The site on bacterial phosphopantetheine adenylyltransferase posed a problem of mixed chemistry. Nonpolar side chains lay among acids, bases and exposed loop backbone, so a binder had to cover greasy surface without stranding polar groups away from water. The starting design was a 63-residue minibinder that met the site with two helices, and each mutant was made from the running best and compared with it. All structures and effects on binding were computed rather than measured.

Target sequence: MKKRIAVYPGSFDPVTYGHLDIIRRGLEVFDELVIAVARNSEKKGLFSIPERIELLERLVDNKRVRIETFDGLLVDFVLSHGSRVILRGLRAVSDFEYEFMLAQTNRAMHDEVETMFMMTSVPYVYLSSTVVKEIATLGGPVETFVPPAVQDALKKKLSQN

Starting binder: DSEPSDPASRRFIAEQRRLARQIERKAARAERRGEATPESRAQTRDKLDYLDRNIRELKSRLQ

Computed backbone of the complex, before any changes:
């Protein structure tokens, strides 16, 4: 029996209910998901890569989900994990032109890899990690956007700076 | 067999560089017009980081 595996790449800095919604709905379509945390060696995120993975592991306690980092080409990572599908979430502020061009480039590199888009659920169409971080920095409420573990992590990280 | 060191990789590098320049020009215009937002800047940084990773990996295949 061949399992249908999709790879969901992103920064997850931090993970939000928007990401968790895509993961939950992705598991309704695919047998397994690999959450691929994009490693940006020179990028300054709020959370380190290990911190992002730890939060994801605590929040996505599901045997059908693996959480990994990757470097190199995403299409190679996808194929190395027995997958042929890149799963991407689309929000109201997503740059669809860029996403379309990148999907075409990825397919040109490896034509067996497809990019599938999932529209975010209505409560999350404007939600992003950037918006969450902005609100938290201003002392605003974030509980409708992120789970308690992420709320606590944000408080801790922002009080240290 | 003296194959030009993976000509597909060279073509893909050129494509990634072209996309990066397009993104940079669009971001620069948005800054001049006062249209850049924290979200749009984060998206620009993420796109450029991703393309830079692709370029580095593809270049390693030309060695």
């Amino acid at each position: 029996m061949k399992k249908r595996i999709a790879v969901y790449p992103g920064s997850f800095d931090p993970v939000t209910y928007g990401h968790l919604d895509i993961i939950r709905r992705g598991l309704e379509v695919f047998d397994e998901l690999v959450i691929a945390v994009a490693r940006n060696s020179e990028k300054k995120g709020l959370f380190s890569i290990p911190e992002r993975i730890e939060l994801l592991e605590r929040l996505v306690d599901n045997k059908r989900v693996r959480i990994e980092t990757f470097d190199g080409l995403l299409v190679d990572f996808v194929l190395s994990h027995g997958s042929r599908v890149i799963l991407r979430g689309l929000r109201a502020v997503s740059d669809f032109e860029y996403e379309f061009m990148l999907a075409q480039t990825n397919r040109a590199m490896h034509d067996e890899v497809e990019t599938m888009f999932m529209m975010t659920s209505v409560p999350y169409v404007y939600l992003s990690s950037t918006v969450v971080k902005e609100i938290a920095t201003l002392g605003g409420p974030v509980e409708t956007f992120v789970p308690p573990a992420v709320q606590d992590a944000l408080k801790k990280k922002l009080s240290q700076n | 067999d003296s194959e030009p060191s993976d000509p597909a990789s060279r073509r893909f590098i050129a494509e990634q560089r072209r996309l990066a320049r397009q993104i940079e020009r669009k971001a620069a215009r948005a800054e001049r017009r006062g249209e850049a937002t924290p979200e749009s800047r984060a998206q620009t940084r993420d796109k450029l980081d991703y393309l830079d990773r692709n370029i580095r990996e593809l270049k390693s295949r030309l060695q």

Residues below belong to the binder unless marked as the target's.

## Mutant 1

P38->E/Y50->V replaced two second-helix residues, a proline against target E134 and a tyrosine against target L74 and L102. Predicted binding was much higher, and this became the running best. V50 kept only target L102, E38 lay beside the like-charged target E134, and Q22 gained a hydrogen bond to target E97. The smaller valine may have let the helix settle better, though neither edit was tested alone.

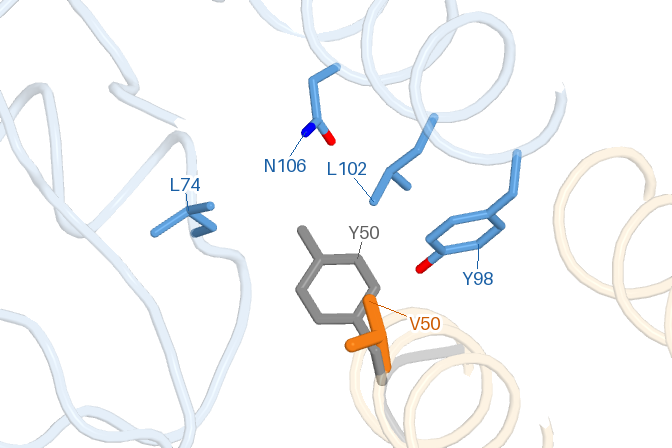
Y50->V among target L74, Y98, L102 and N106, with the old side chain gray, the new one orange and target residues blue. Here and below, any dashes link polar atoms that lie close in one sampled model; the discussion ignores those that don't recur across predictions.

## Mutant 2

E38->P/D46->S/V50->Y restored the original residues facing target E134 and L102 and replaced an aspartate with no steady partner. Modelled affinity moved sharply downward. The binder could not be placed reliably, but the loss was consistent with undoing the previous gain.

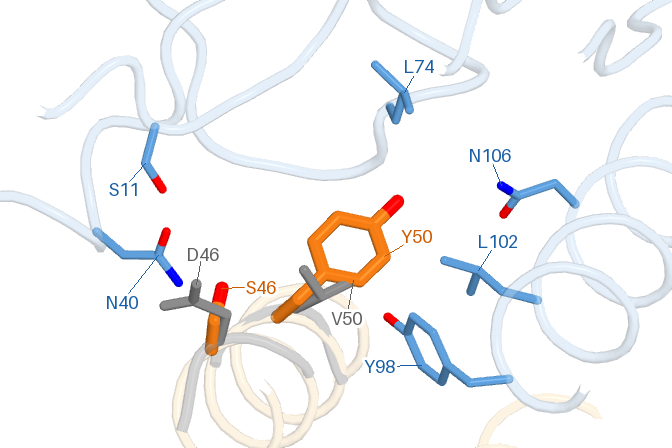
V50->Y and D46->S, overlaid on the earlier pose near target N40, L74 and L102.

## Mutant 3

F12->M/K47->R altered a first-helix ring lying on target A108 and M109, and a second-helix lysine that paired with target D95 and rested on target Y98. Predicted binding dropped. R47 kept both partners, but M12 reached only target M109, and Q43 traded its bond to target V93 for one to target D95. Reduced nonpolar coverage was one plausible cost.

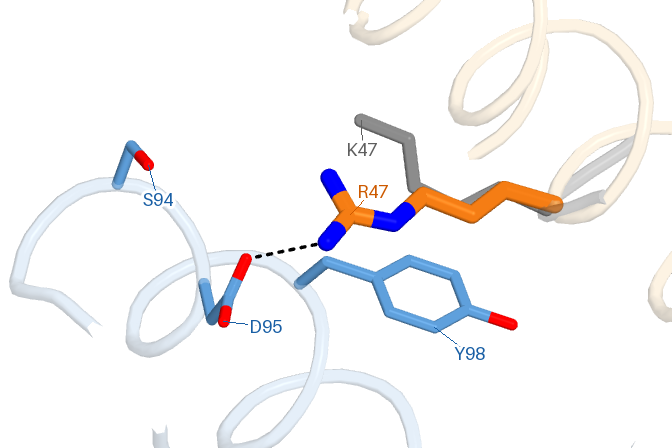
K47->R beside target S94, D95 and Y98.

## Mutant 4

Q43->K/R61->F replaced a glutamine bonded to the backbone of target V93 and an arginine paired with target D76. The edits were predicted to be strongly unfavorable for binding, and no dependable pose emerged. Phenylalanine cannot form a salt bridge, which may have loosened the end of the second helix.

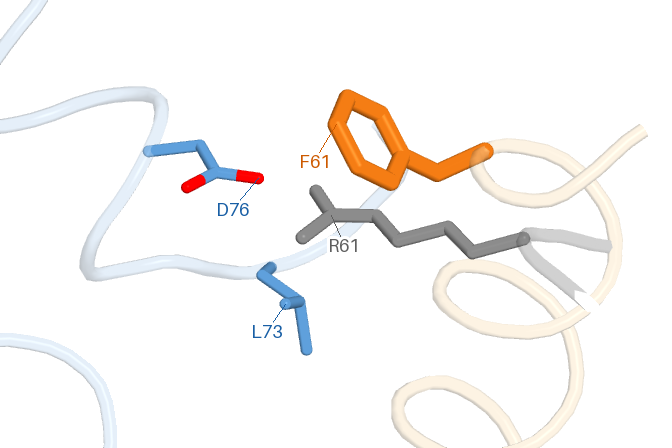
R61->F, overlaid on the earlier pose near target L73 and D76.

## Mutant 5

R29->A/K47->R/E57->Y changed an arginine without steady contacts, the lysine at target D95 and Y98, and a glutamate on target G72 and L73. The modelled complex showed severely impaired binding. R47 kept its partners, but both Y57 and R53 lacked the former contact with target G72, and Q43 lost its backbone bond. A bulky ring may have fitted this loop poorly.

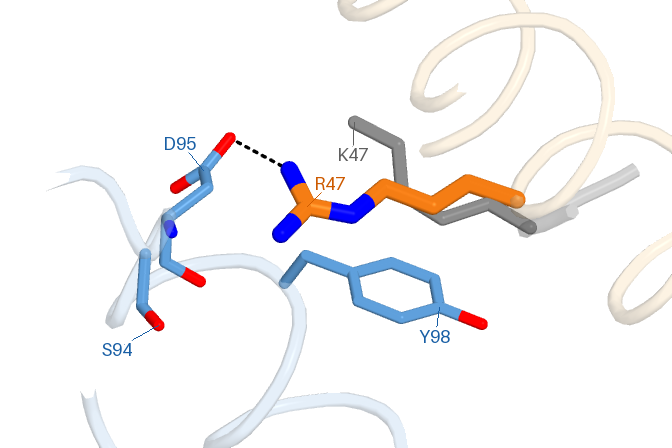
K47->R with target S94, D95 and Y98.

## Mutant 6

K47->V/R53->E removed the lysine bridging to target D95 and an arginine spread across target N40, F70, D71 and G72. The pair greatly impaired predicted binding and left the pose unresolved. Valine cannot pair with an acid, and glutamate cannot donate arginine's hydrogen bonds, so either edit could have been costly.

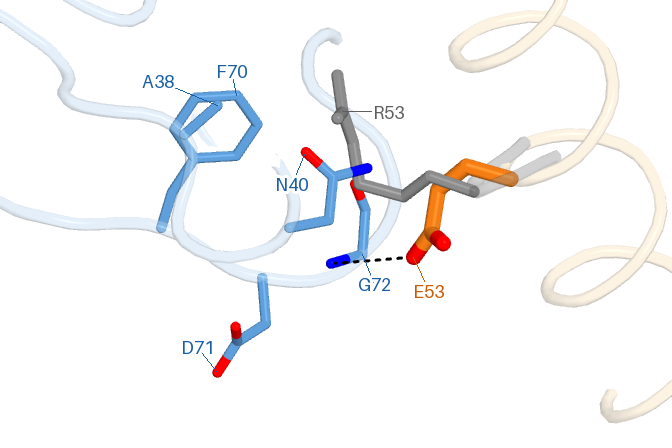
R53->E near target N40, F70, D71 and G72.

## Mutant 7

D1->V/L19->M changed the first residue, which had no steady partner, and a first-helix leucine on target M101. Computed binding was higher, and both edits were carried forward. M19 spanned target Y98 and M101, and E15 gained a hydrogen bond to target T105, although the links from Q22 to target E97 and from D49 to target K44 were lost. V1 remained unengaged, so methionine's flexible reach offered a plausible but unproven explanation.

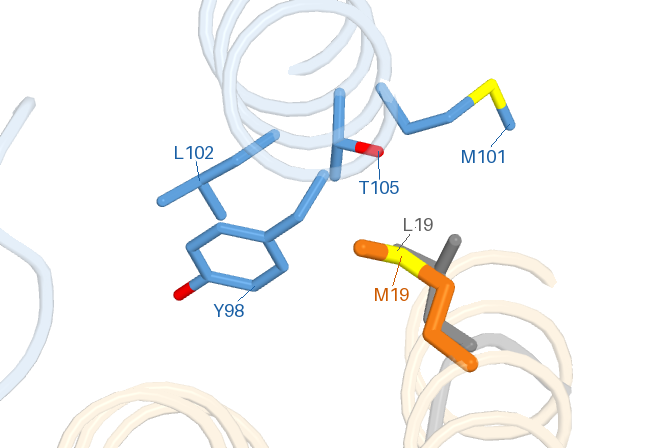
L19->M among target Y98, M101, L102 and T105.

## Mutant 8

D49->Y/N54->T/L58->K edited an aspartate whose backbone bonded to target N40 and two residues resting on target L73. Expected affinity fell steeply, with no trustworthy placement of the binder. A shorter side chain and a new charge may have covered the target leucine poorly.

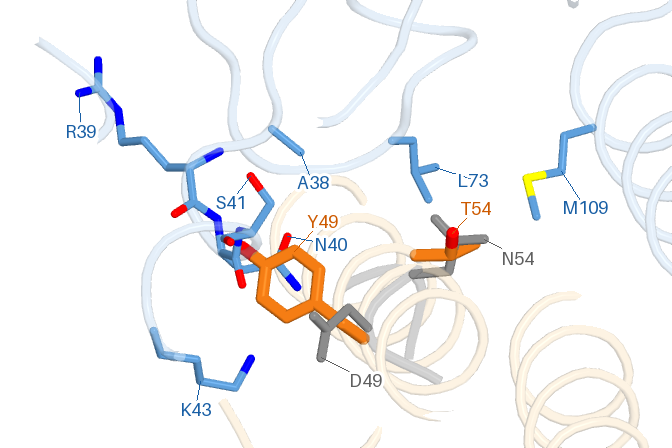
D49->Y and N54->T, overlaid on the earlier pose near target N40, K43 and L73.

## Mutant 9

E15->I/Q22->R replaced a first-helix glutamate bonded to target T105 and a glutamine then lacking a steady partner. Predicted binding stayed about level, and the running best was retained. R22 formed a salt bridge with target E97, while I15 only grazed target T105. The gain and loss may have cancelled.

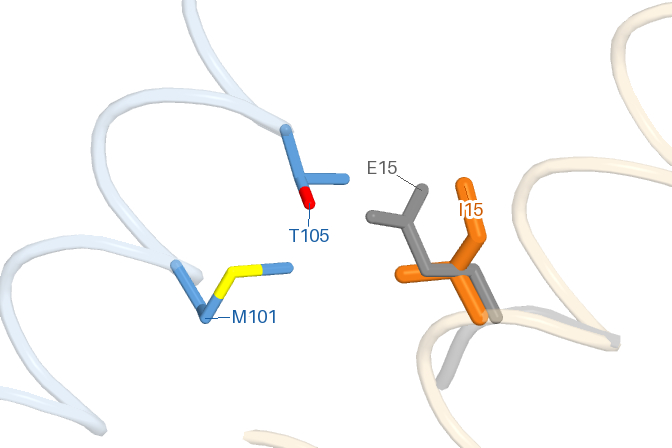
E15->I beside target M101 and T105.

## Mutant 10

M19->L/V50->Y reverted the methionine on target Y98 and M101 and the valine on target L102. This was unfavorable for computed binding. L19 lost target Y98, while Y50 added contact with target L74 and a hydrogen bond to target N106. R53, however, lost its bond to the backbone of target G72, suggesting that the ring's extra contacts came at a neighbor's expense.

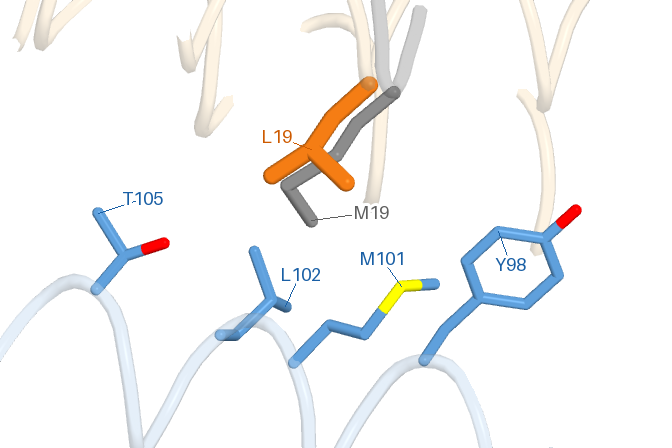
M19->L among target Y98, M101, L102 and T105.

## Mutant 11

A42->L/K47->W/N54->E changed an alanine on target T130, the lysine at target D95 and Y98, and an asparagine on target L73. The complex showed far weaker predicted binding and had no reliable pose. Crowding by the larger side chains and removal of the lysine's charge were both possible causes.

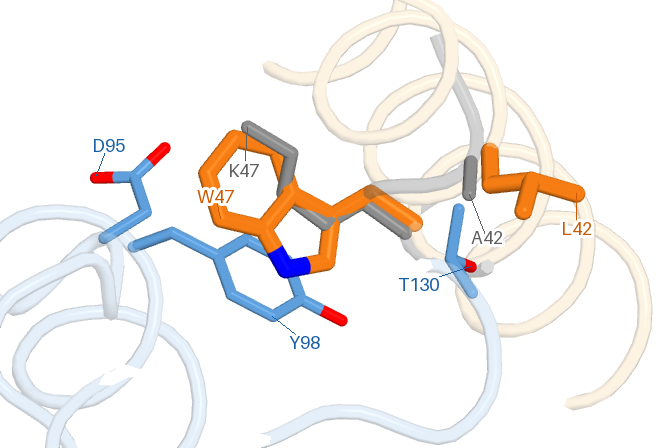
K47->W and A42->L, overlaid on the earlier pose near target D95, Y98 and T130.

## Mutant 12

Q16->F/Q43->D/E57->T replaced a glutamine grazing target L102 and T105, another bonded to the backbone of target V93, and a glutamate on target G72 and L73, close to the acidic target D76. The edits improved modelled binding and entered the running best. F16 lay on target T105 and M109, T57 kept the loop contacts without the repulsion, and D49 regained its bridge to target K44. These gains may have outweighed the position of D43, which lost the backbone bond and sat near the like-charged target D95.

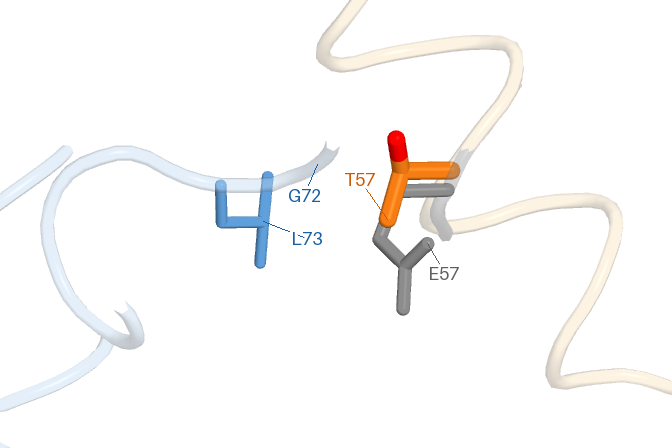
E57->T against target G72 and L73.

## Mutant 13

F16->Q/E38->P/T57->E reverted the ring on target T105 and M109, the glutamate at target E134, and the threonine on target G72 and L73. Predicted binding was much lower. Q16 merely brushed the target, and neither P38 nor E57 held a steady contact. The loss probably reflected thinner packing at several separate points.

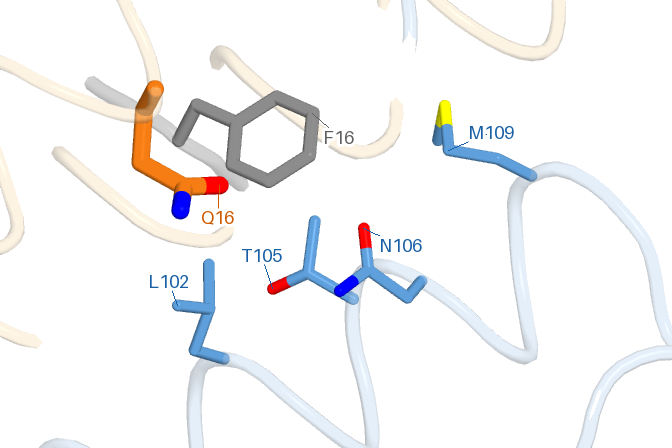
F16->Q near target L102, T105, N106 and M109.

## Mutant 14

Q22->E/E38->Q/L58->R changed a glutamine again bonded to target E97, the glutamate at target E134, and the leucine on target L73. Computed affinity moved far downward, and the binder's position was uncertain. An acid facing target E97, or a charge on target L73, may have overwhelmed any relief from neutralizing E38.

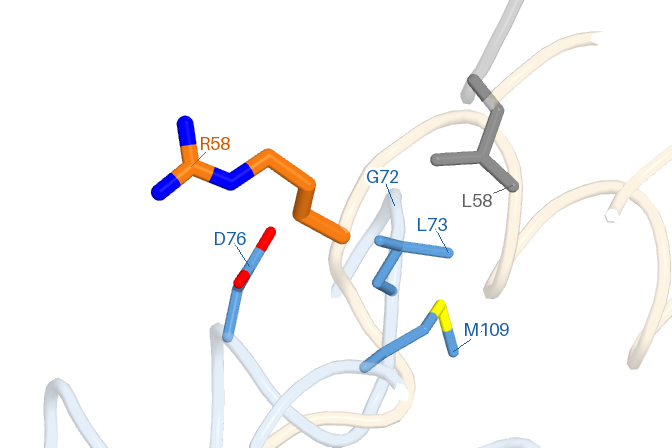
L58->R, overlaid on the earlier pose near target L73, D76 and M109.

## Mutant 15

R53->H/T57->Y replaced the arginine on target N40, F70 and G72 and the threonine on target G72 and L73. Modelled binding dropped. H53 bonded to the backbone of target D71 and G72 but lost target F70 and the hydrogen bond to target N40. Y57 kept the loop contacts, while V50 left target L102. Histidine may have been too short to do arginine's job.

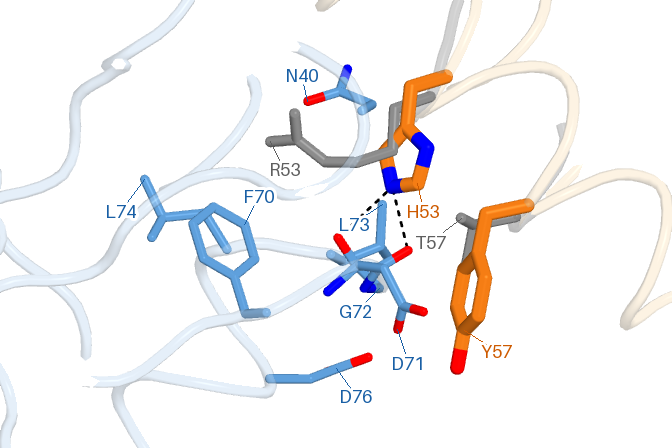
R53->H and T57->Y near target N40, F70, D71, G72 and L73.

## Mutant 16

E39->N/T57->H changed the same threonine and a second-helix glutamate that paired with target R91, bonded to target S128 and touched target V131. The combination was predicted to be highly unfavorable. H57 stayed on the loop, but N39 turned to target T130 and E134, and A42 lost target T130. The neutral amide apparently could not stand in for the salt bridge.

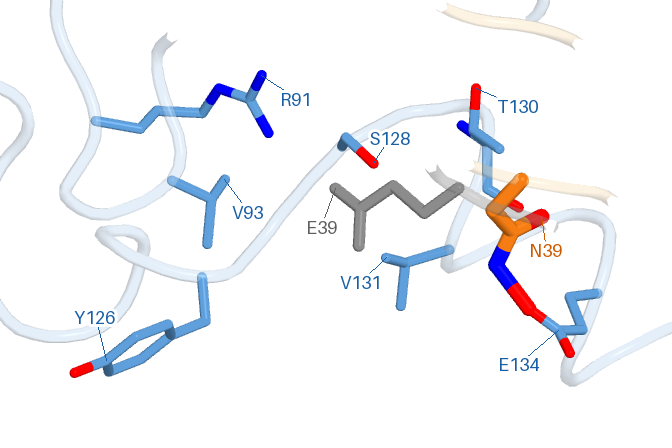
E39->N among target R91, S128, T130, V131 and E134.

## Mutant 17

E39->A/K47->R altered the residues bridging to target R91 and D95, respectively. The modelled complex showed impaired binding. A39 scarcely reached target T130 and V131, while R47 kept its partners but approached the positive target R91. Removing that residue's counterion while bringing another cation near it was a likely penalty.

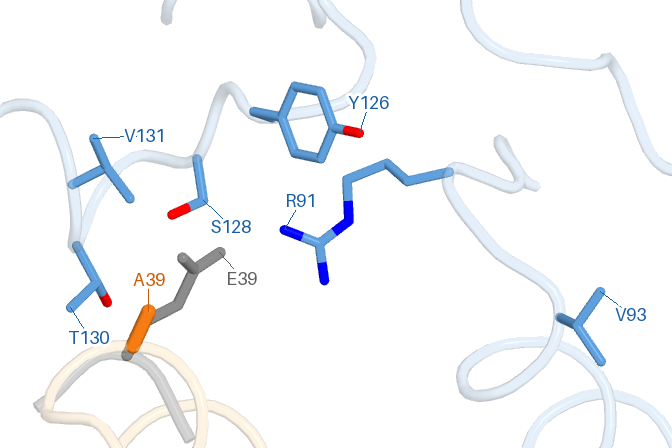
E39->A among target R91, S128, T130 and V131.

## Mutant 18

E15->P/D49->R replaced a glutamate on target T105 and an aspartate engaging target N40 and K44. The edits severely impaired predicted binding. The pose shifted: R49 paired with target E42, P15 only grazed target M101, and F12 and F16 both left target M109. Proline may have distorted the first helix, and the reversed charge may have redirected the second.

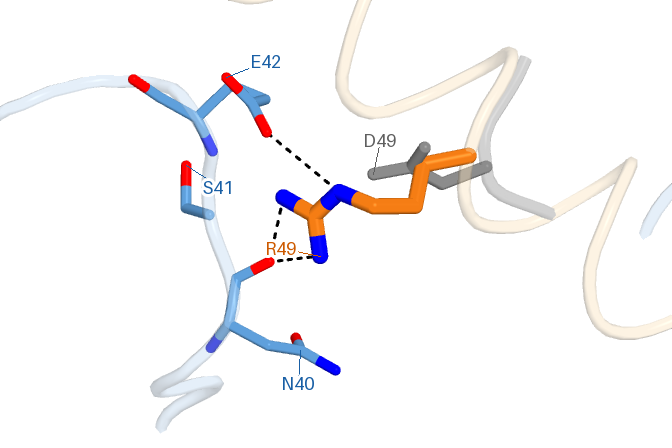
D49->R near target N40, S41 and E42, with the old binder overlaid on the new pose.

## Mutant 19

E39->D/R53->K conserved the charges of the glutamate at target R91, S128 and V131 and the arginine at target N40, F70 and G72. Computed binding was lower. D39 kept its partners, whereas K53 lost target N40 and F70 and bonded to the backbone of target R39. D49 also lost contacts with target N40 and K44. Charge alone seemed insufficient without the same reach and hydrogen-bonding geometry.

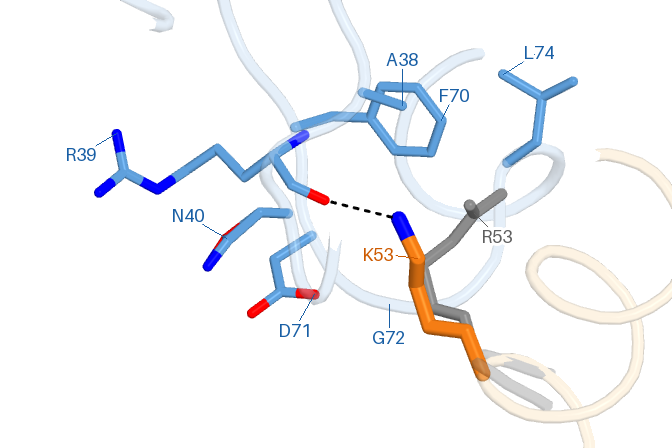
R53->K near target R39, N40, F70 and G72.

## What the predictions favored

Mutant 12 was the best overall, with far better predicted binding than the start and a confidently modelled interface. It carried D1->V/Q16->F/L19->M/P38->E/Q43->D/Y50->V/E57->T.

Final binder: VSEPSDPASRRFIAEFRRMARQIERKAARAERRGEATEESRADTRDKLDVLDRNIRTLKSRLQ

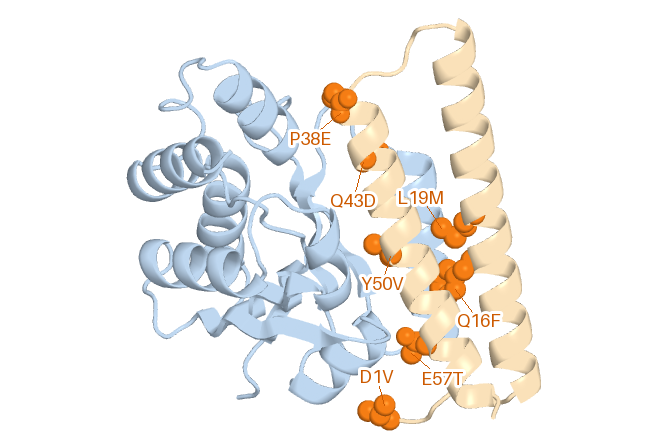
The final complex, with the target pale blue, the binder pale orange and side chains that differ from the start as orange spheres.

Because every mutant combined edits, preferences at single positions remained inferences. On the first helix, the predictions favored generous nonpolar side chains: phenylalanines at 12 and 16 around target M109, and methionine at 19 across target Y98, M101 and L102. On the second, they favored compact residues at 50 and 57, valine and threonine, with N54 and L58 covering target L73.

Around this packing, they favored keeping E39 at target R91 and S128, K47 at target D95 and Y98, D49 at target K44, and R61 at target D76, with R53 joining target N40 to the loop at target G72. The acids at 38 and 43 were tolerated despite nearby like charges. The designs predicted to bind worse pointed to what to avoid: proline at 15 or 38, rings at 50 or 57, charges against target L73, and removal or reversal of the paired charges. Even charge-conserving replacements at 39, 47 and 53 appeared only in mutants that lost ground.